User: The target is a putative TetR family transcriptional regulator from Bacilli, possibly just one domain of it: MQIDKEQTLFAAARELFLEQGFKKTNIAAITKQANVAVGTFYKYYSSKKEIFYEVYQAENEAAKYKIVSQIDTRQPPKEIIKQFITTIIQTSKQNPILAEWYRNSEVSQLITNHDKNKNAWQDSLVYSFLIENIERWQASGEFRQDIDRKTTLALFNALVVVDNHKEEIRTNNYPQVLEILADMIVDGLSANK

The starting design is a 63-residue minibinder: MLQTEEDKKQFKKMKRHLRVYYPAKTYDKAKYYVVVMKKAREKYEDFELSEEEERIIKEVESL

The two are predicted to dock like this:
Amino acid sequence: MQIDKEQTLFAAARELFLEQGFKKTNIAAITKQANVAVGTFYKYYSSKKEIFYEVYQAENEAAKYKIVSQIDTRQPPKEIIKQFITTIIQTSKQNPILAEWYRNSEVSQLITNHDKNKNAWQDSLVYSFLIENIERWQASGEFRQDIDRKTTLALFNALVVVDNHKEEIRTNNYPQVLEILADMIVDGLSANK
Amino acid sequence: MLQTEEDKKQFKKMKRHLRVYYPAKTYDKAKYYVVVMKKAREKYEDFELSEEEERIIKEVESL
Repeated sequence: MQIDKEQTLFAAARELFLEQGFKKTNIAAITKQANVAVGTFYKYYSSKKEIFYEVYQAENEAAKYKIVSQIDTRQPPKEIIKQFITTIIQTSKQNPILAEWYRNSEVSQLITNHDKNKNAWQDSLVYSFLIENIERWQASGEFRQDIDRKTTLALFNALVVVDNHKEEIRTNNYPQVLEILADMIVDGLSANK
Repeated sequence: MLQTEEDKKQFKKMKRHLRVYYPAKTYDKAKYYVVVMKKAREKYEDFELSEEEERIIKEVESL
């Protein structure tokens, strides 16, 4: 069987990003560990930023799936959303690749800019999880009826926008601000009307 | 339903993730890509898995 050079590059980059972070990893180190020529790297990736984005997204999607799969959806909306947000933040801080989002403004800008060609909150699994639960909570009366589904989804998308601009908040207690905002949104949506 | 060219690029990427996460013993992450593979197989008539990919899926599911 022929060795998949793109797979080898991806695996090498992932290991180096875990071990020494985005800043200290360069293309030469990745290609050396993958045992391929630098020219081969450029057949698959245009830059260190591009391969980091691919690795980051792979880690992020898998982490979110694990979290979603562990949530008991029989809980009230507040408990489900609180568990999701808190666990994502904790999981991200414990994964050196995902932690770059909070610790490295170059990385957070890279991820935000790359996502401009996609809806920033358009995640096929996590987005579907939220849609299905919001639909259920509106149908059951757990969420207020005078705010439609589209606006409710936009309120949760606002959290993604806030997270993309976290440096502009100018606070020492981020991401606690994000957790509090999520809590306030669910309380407002759960108010009797 | 048949895959588009964009679908084929995405599934090639997801198969790579499965093959990277399985040997690295990151089975919790590999499980996500197994779900992706199984959903693709159910949705698309032309979706194919190699013998190695089928073996990996079987092993991950047994964990």

Where do they meet?

Advisor: The binder lays two helices against a mostly helical surface. Its first helix covers the target's Glu6, Gln7, Phe10 and Ala11 and reaches Asp4, Arg14, Glu54, Ala58 and Glu59. Its second runs along the target's Ala58 to Lys66 and touches Leu125. All structures and binding changes here are a computational model's predictions, not observations. Each mutant is compared with the reference, the best design up to that point.

User: What does A24Q do?

Advisor: The binder's Ala24, in the first helix, has no stable contact with the target. Glutamine there is predicted to diminish binding sharply, and the mutant cannot be placed reliably on the target. The contacts don't explain this, though a longer side chain may simply lack room.

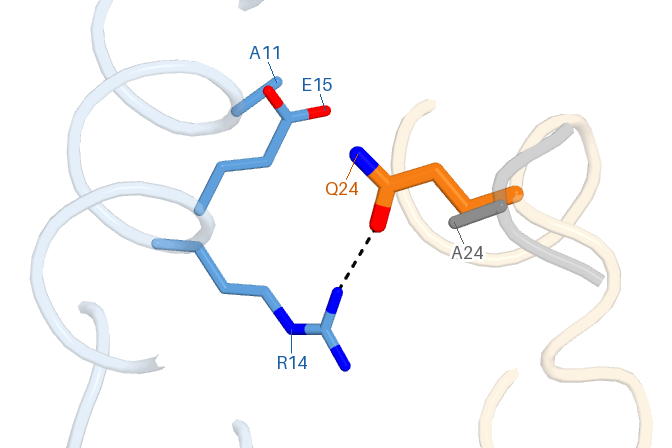
A24Q near the target's Ala11, Arg14 and Glu15, with the old side chain gray, the new one orange and target residues blue. Only one of the repeated predictions is pictured each time, with dashes for its possible hydrogen bonds; a bond that most other predictions lack is treated as absent in the text.

User: What about Y21W with K31L?

Advisor: The binder's Tyr21, in the first helix, rests against the target's Arg14, Ala58 and Glu59 and hydrogen-bonds to Glu59. Lys31, in the second helix, makes no lasting target contact. Predicted affinity falls steeply, with no dependable binding arrangement. Tryptophan is bulkier and lacks tyrosine's hydroxyl, so it may fit poorly, but the two changes can't be separated.

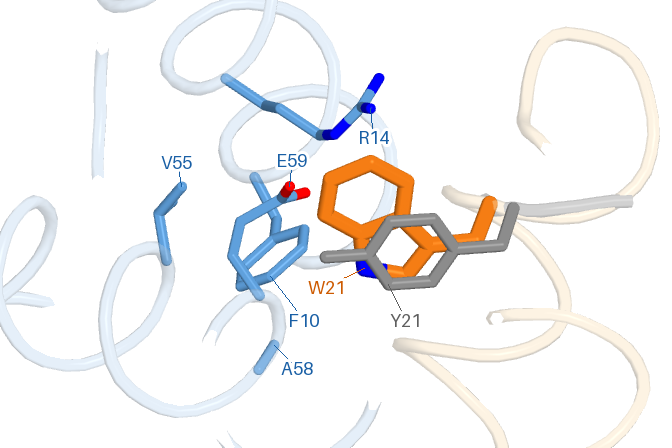
Y21W laid onto the reference's pose, with the target's Phe10, Arg14, Val55, Ala58 and Glu59.

User: And K31T with V35I?

Advisor: Both are in the binder's second helix, where Lys31 is free of the target and Val35 leans on the target's Tyr65. The pair is predicted to diminish binding greatly, leaving the binder's position uncertain. Isoleucine might crowd Tyr65, or threonine, a poor helix former, might unsettle the helix.

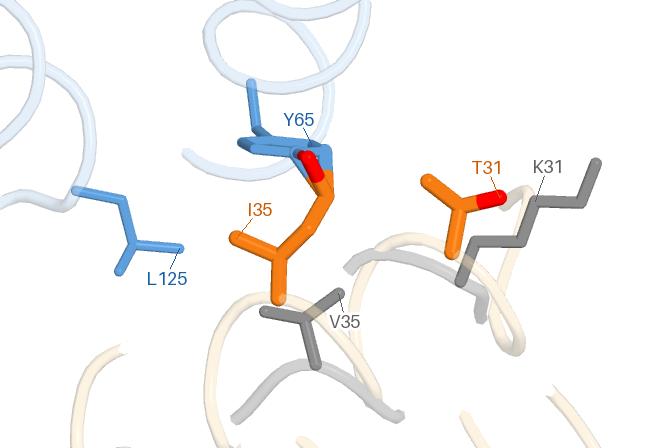
V35I and K31T with the target's Tyr65 and Leu125.

User: How does Y21D with Y32F fare?

Advisor: The binder's Tyr21 has its Glu59 hydrogen bond and packing, while Tyr32, in the second helix, lies against the target's Glu61, Ala62, Tyr65 and Leu125. Predicted affinity falls a long way, and no convincing complex emerges. Aspartate removes a ring and brings negative charge near Glu59, which seems more disruptive than Tyr32 losing its hydroxyl, but neither change is isolated.

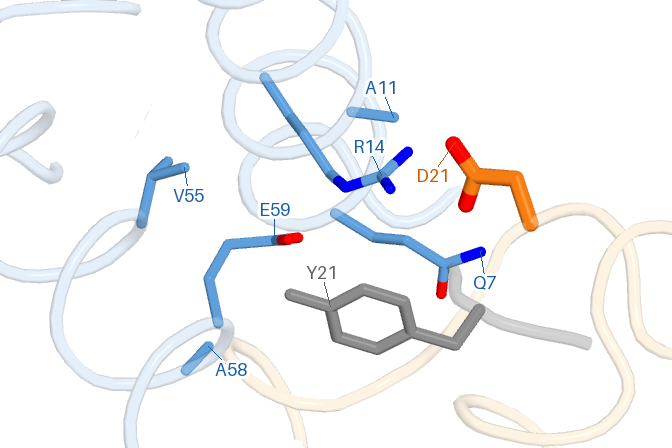
Y21D laid onto the reference's pose, with the target's Gln7, Ala11, Arg14, Val55, Ala58 and Glu59.

User: What happens with R19S?

Advisor: From the first helix, the binder's Arg19 forms a salt bridge with the target's Asp4 and both touches and hydrogen-bonds to Gln7. Serine is predicted to diminish binding severely, and the model finds no clear placement. A short, neutral side chain probably cannot reach either partner.

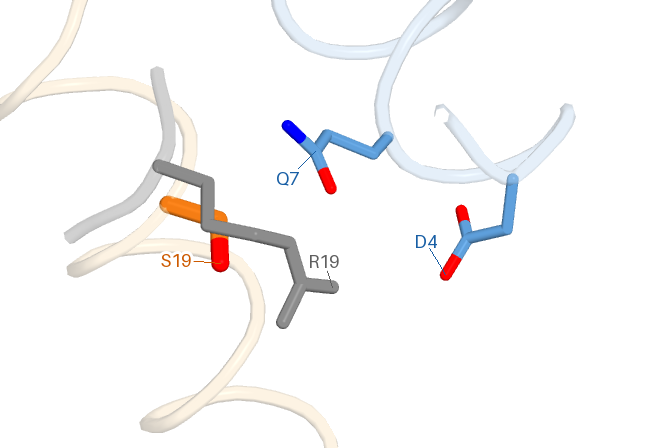
R19S with the target's Asp4 and Gln7.

User: What about K29H with K31I?

Advisor: The binder's Lys29, in the second helix, contacts the target's Glu59 and Ala62. It forms a salt bridge with Glu59 but also sits near the positive Arg14. Lys31 has no steady partner on the target. Together the changes are predicted to boost binding, and this mutant becomes the reference.

His29 keeps the packing and hydrogen-bonds to Glu59, without the like-charge pairing with Arg14. Ile31 makes no stable target contact, so any contribution is probably indirect, perhaps through the binder's fold. Either change could be responsible.

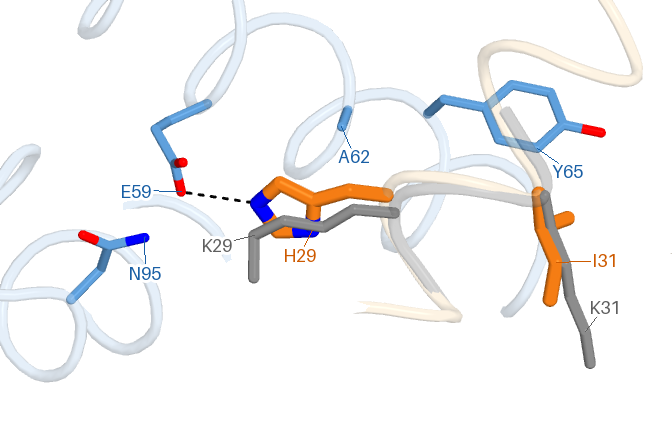
K29H and K31I with the target's Glu59, Ala62, Tyr65 and Asn95.

User: And R16Q on that reference?

Advisor: The binder's Arg16, in the first helix, makes salt bridges with the target's Asp4 and Glu6 and lies along Glu6 and Gln7. Predicted affinity falls sharply. Gln16 still touches Glu6 and hydrogen-bonds to it, but both salt bridges disappear. Added packing of the binder's Arg19 on Gln7 and Val35 on Leu125 does not compensate. This acidic patch seems to need positive charge more than a neutral hydrogen bond.

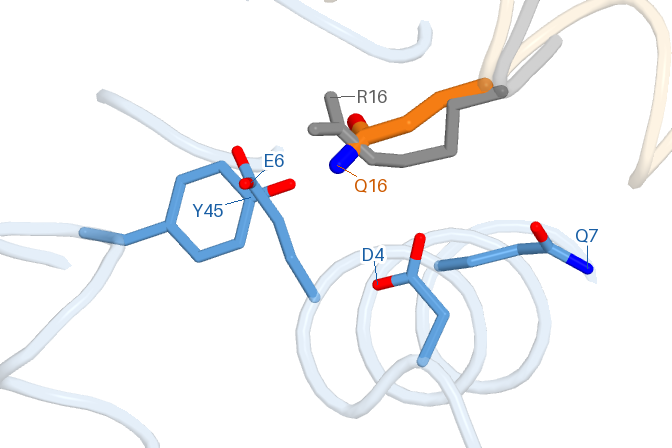
R16Q with the target's Asp4, Glu6, Gln7 and Tyr45.

User: What does H17Y do?

Advisor: The binder's His17, also in the first helix, sits against the target's Phe10 and Ala58. Tyrosine is predicted to boost binding and is carried forward. It keeps both contacts and reaches Glu54, adding packing and a hydrogen bond. Elsewhere, the binder's Arg19 gains packing on Gln7, while its Tyr44 loses touch with the target's Trp121. The larger ring probably fills this spot better, with a hydroxyl suited to its acidic rim.

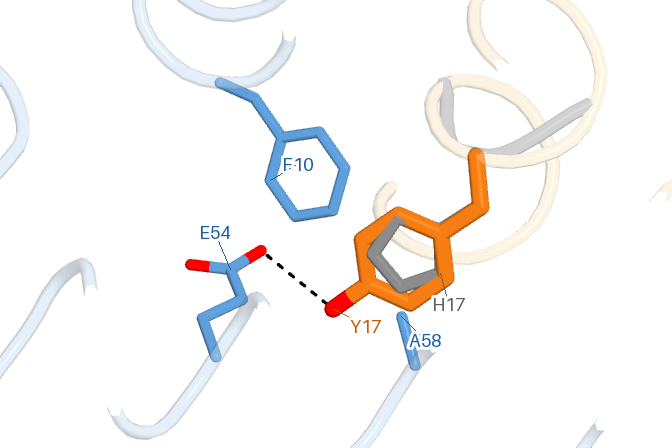
H17Y with the target's Phe10, Glu54 and Ala58.

User: What about Y21N alone?

Advisor: In this reference, the binder's Tyr21 contacts the target's Arg14, Ala58 and Glu59, hydrogen-bonding to both the side chain and backbone of Glu59. There is a large fall in predicted affinity, with no trustworthy pose. Asparagine can form hydrogen bonds but lacks the ring and the reach. Along with the tryptophan and aspartate mutants, this suggests the site depends on tyrosine's particular shape and hydroxyl position.

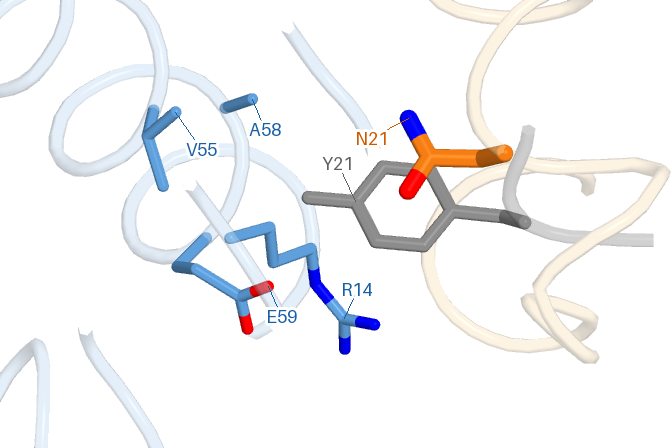
Y21N with the target's Arg14, Val55, Ala58 and Glu59.

User: And K13D with R16I?

Advisor: The binder's Lys13, in the first helix, touches the target's Glu54. Arg16 here packs against Glu6 and Gln7 and forms salt bridges with Glu6 and Glu54. The pair is predicted to diminish binding drastically.

Ile16 contacts Glu6, Gln7 and Phe10 but cannot form salt bridges, and Asp13 puts negative charge near Glu6 and Glu54. A new salt bridge from the binder's Lys12 to Glu6 is not enough. Lost attraction and added repulsion probably both matter, in unknown shares.

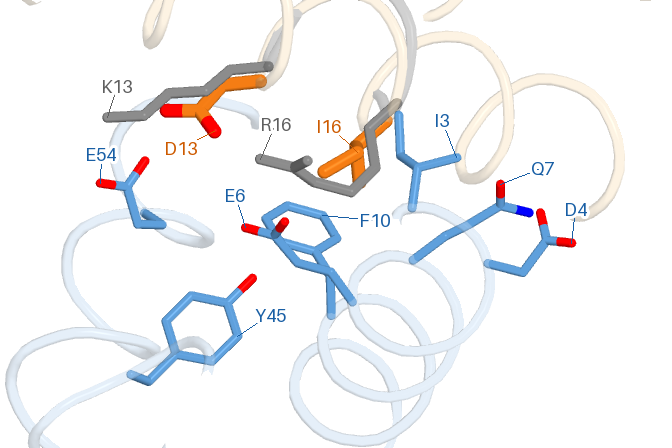
R16I and K13D with the target's Ile3, Asp4, Glu6, Gln7, Phe10, Tyr45 and Glu54.

User: How about D7N with Y17V?

Advisor: The binder's Asp7, early in the first helix, has no consistent target contact in this reference. Tyr17 meets the target's Phe10, Glu54 and Ala58 and hydrogen-bonds to Glu54. Predicted affinity falls heavily, and the binder has no well-defined position. Losing the ring to a small, branched valine is the likelier cause, though D7N cannot be excluded.

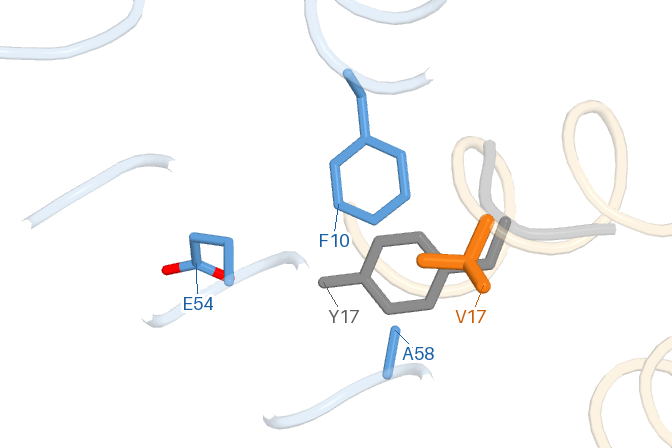
Y17V with the target's Phe10, Glu54 and Ala58.

User: What does T26E do?

Advisor: The binder's Thr26, in the loop between the first two helices, only grazes the target's Arg14. Predicted affinity rises, and the mutant becomes the reference. Glu26 lies against Arg14 and forms a salt bridge with it. Glutamate's length and negative charge appear to make use of a basic residue on this largely acidic surface.

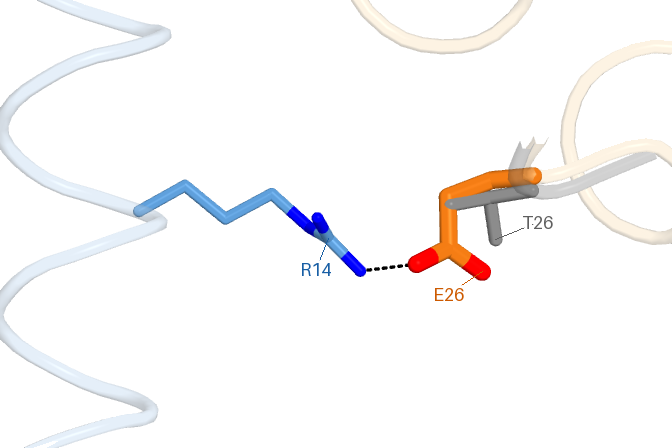
T26E with the target's Arg14.

User: And D7Q?

Advisor: The binder's Asp7 now hydrogen-bonds to the target's Trp121 and sits near the similarly charged Asp123. Predicted affinity is essentially unchanged, so the reference stays. Gln7 merely brushes Asp123, and the binder's Tyr32 gains a hydrogen bond to Glu61. Relieving the repulsion may offset losing the Trp121 bond, or neither may matter much.

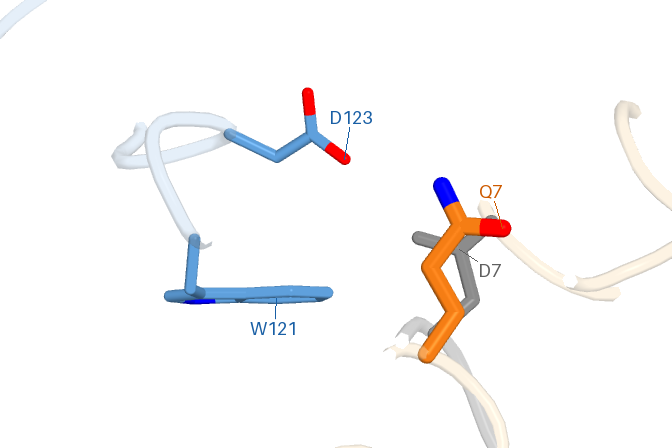
D7Q with the target's Trp121 and Asp123.

User: What about H29K, putting the lysine back?

Advisor: The binder's His29 contacts the target's Glu59 and Ala62 and hydrogen-bonds to Glu59. Predicted affinity holds about level, and histidine is kept. Lys29 retains the packing and regains both the Glu59 salt bridge and the closeness to Arg14. The binder's Asp7, Gln10 and Phe11 lose their contacts with Trp121.

Histidine therefore has no clear advantage here. The earlier gain may owe something to Ile31, or Glu26 may now soften the repulsion from Arg14. The background has changed, so the question stays open.

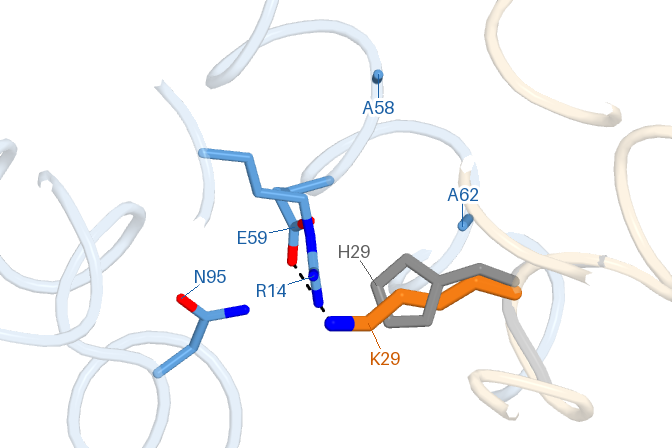
H29K with the target's Arg14, Ala58, Glu59, Ala62 and Asn95.

User: What happens with V20S?

Advisor: The binder's Val20, in the first helix, nestles against the target's Gln7, Phe10 and Ala11. Serine is predicted to diminish binding, so valine stays. Ser20 touches only Phe10, although the binder's Tyr32 picks up a hydrogen bond to Glu61. A smaller, polar side chain probably leaves this mostly nonpolar patch underfilled.

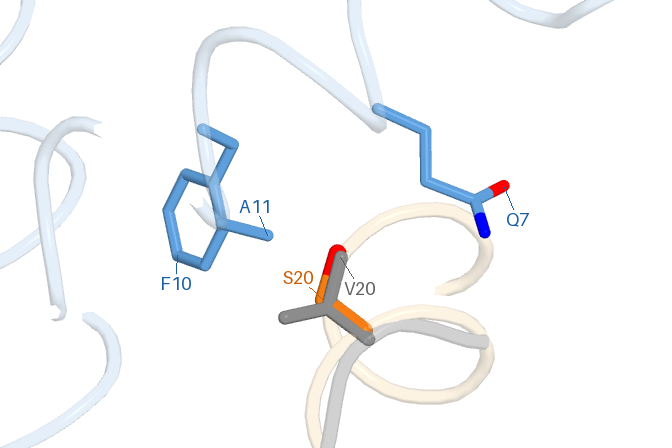
V20S with the target's Gln7, Phe10 and Ala11.

User: Which design comes out best overall?

Advisor: The one carrying H17Y, T26E, K29H and K31I: MLQTEEDKKQFKKMKRYLRVYYPAKEYDHAIYYVVVMKKAREKYEDFELSEEEERIIKEVESL

Its predicted affinity is far above that of the starting design, and its interface is modelled with confidence.

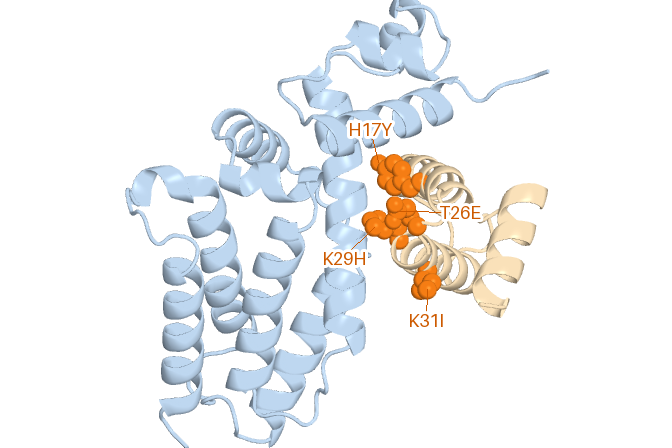
The whole final complex, with the target pale blue, the binder pale orange and side chains that differ from the start as orange spheres.

User: So what does this target want from a binder?

Advisor: The predictions favor a well-packed center flanked by matched charges. At the center, they favor tyrosine at binder position 17 against the target's Phe10 and Ala58, a nonpolar residue such as valine at 20, and tyrosine at 21 reaching Glu59. Tyr17's hydrogen bond to Glu54 is absent from the final model, so its packing may matter more.

Around that center, they favor arginines at binder positions 16 and 19 facing the target's Glu6 and Asp4, and glutamate at 26 facing Arg14. Lys13 pairs with the target's Glu54, though it is never changed alone. Position 29 accepts histidine or lysine beside Glu59, and 7 accepts aspartate or glutamine. The binder's Tyr32 and Val35 cover the target's Tyr65 and Leu125, with Ile31 retained nearby, but their individual contributions are unresolved.

The predictions argue against shrinking the central side chains, neutralizing either arginine or putting glutamine in place of Ala24, and probably against placing acidic residues beside the target's glutamates.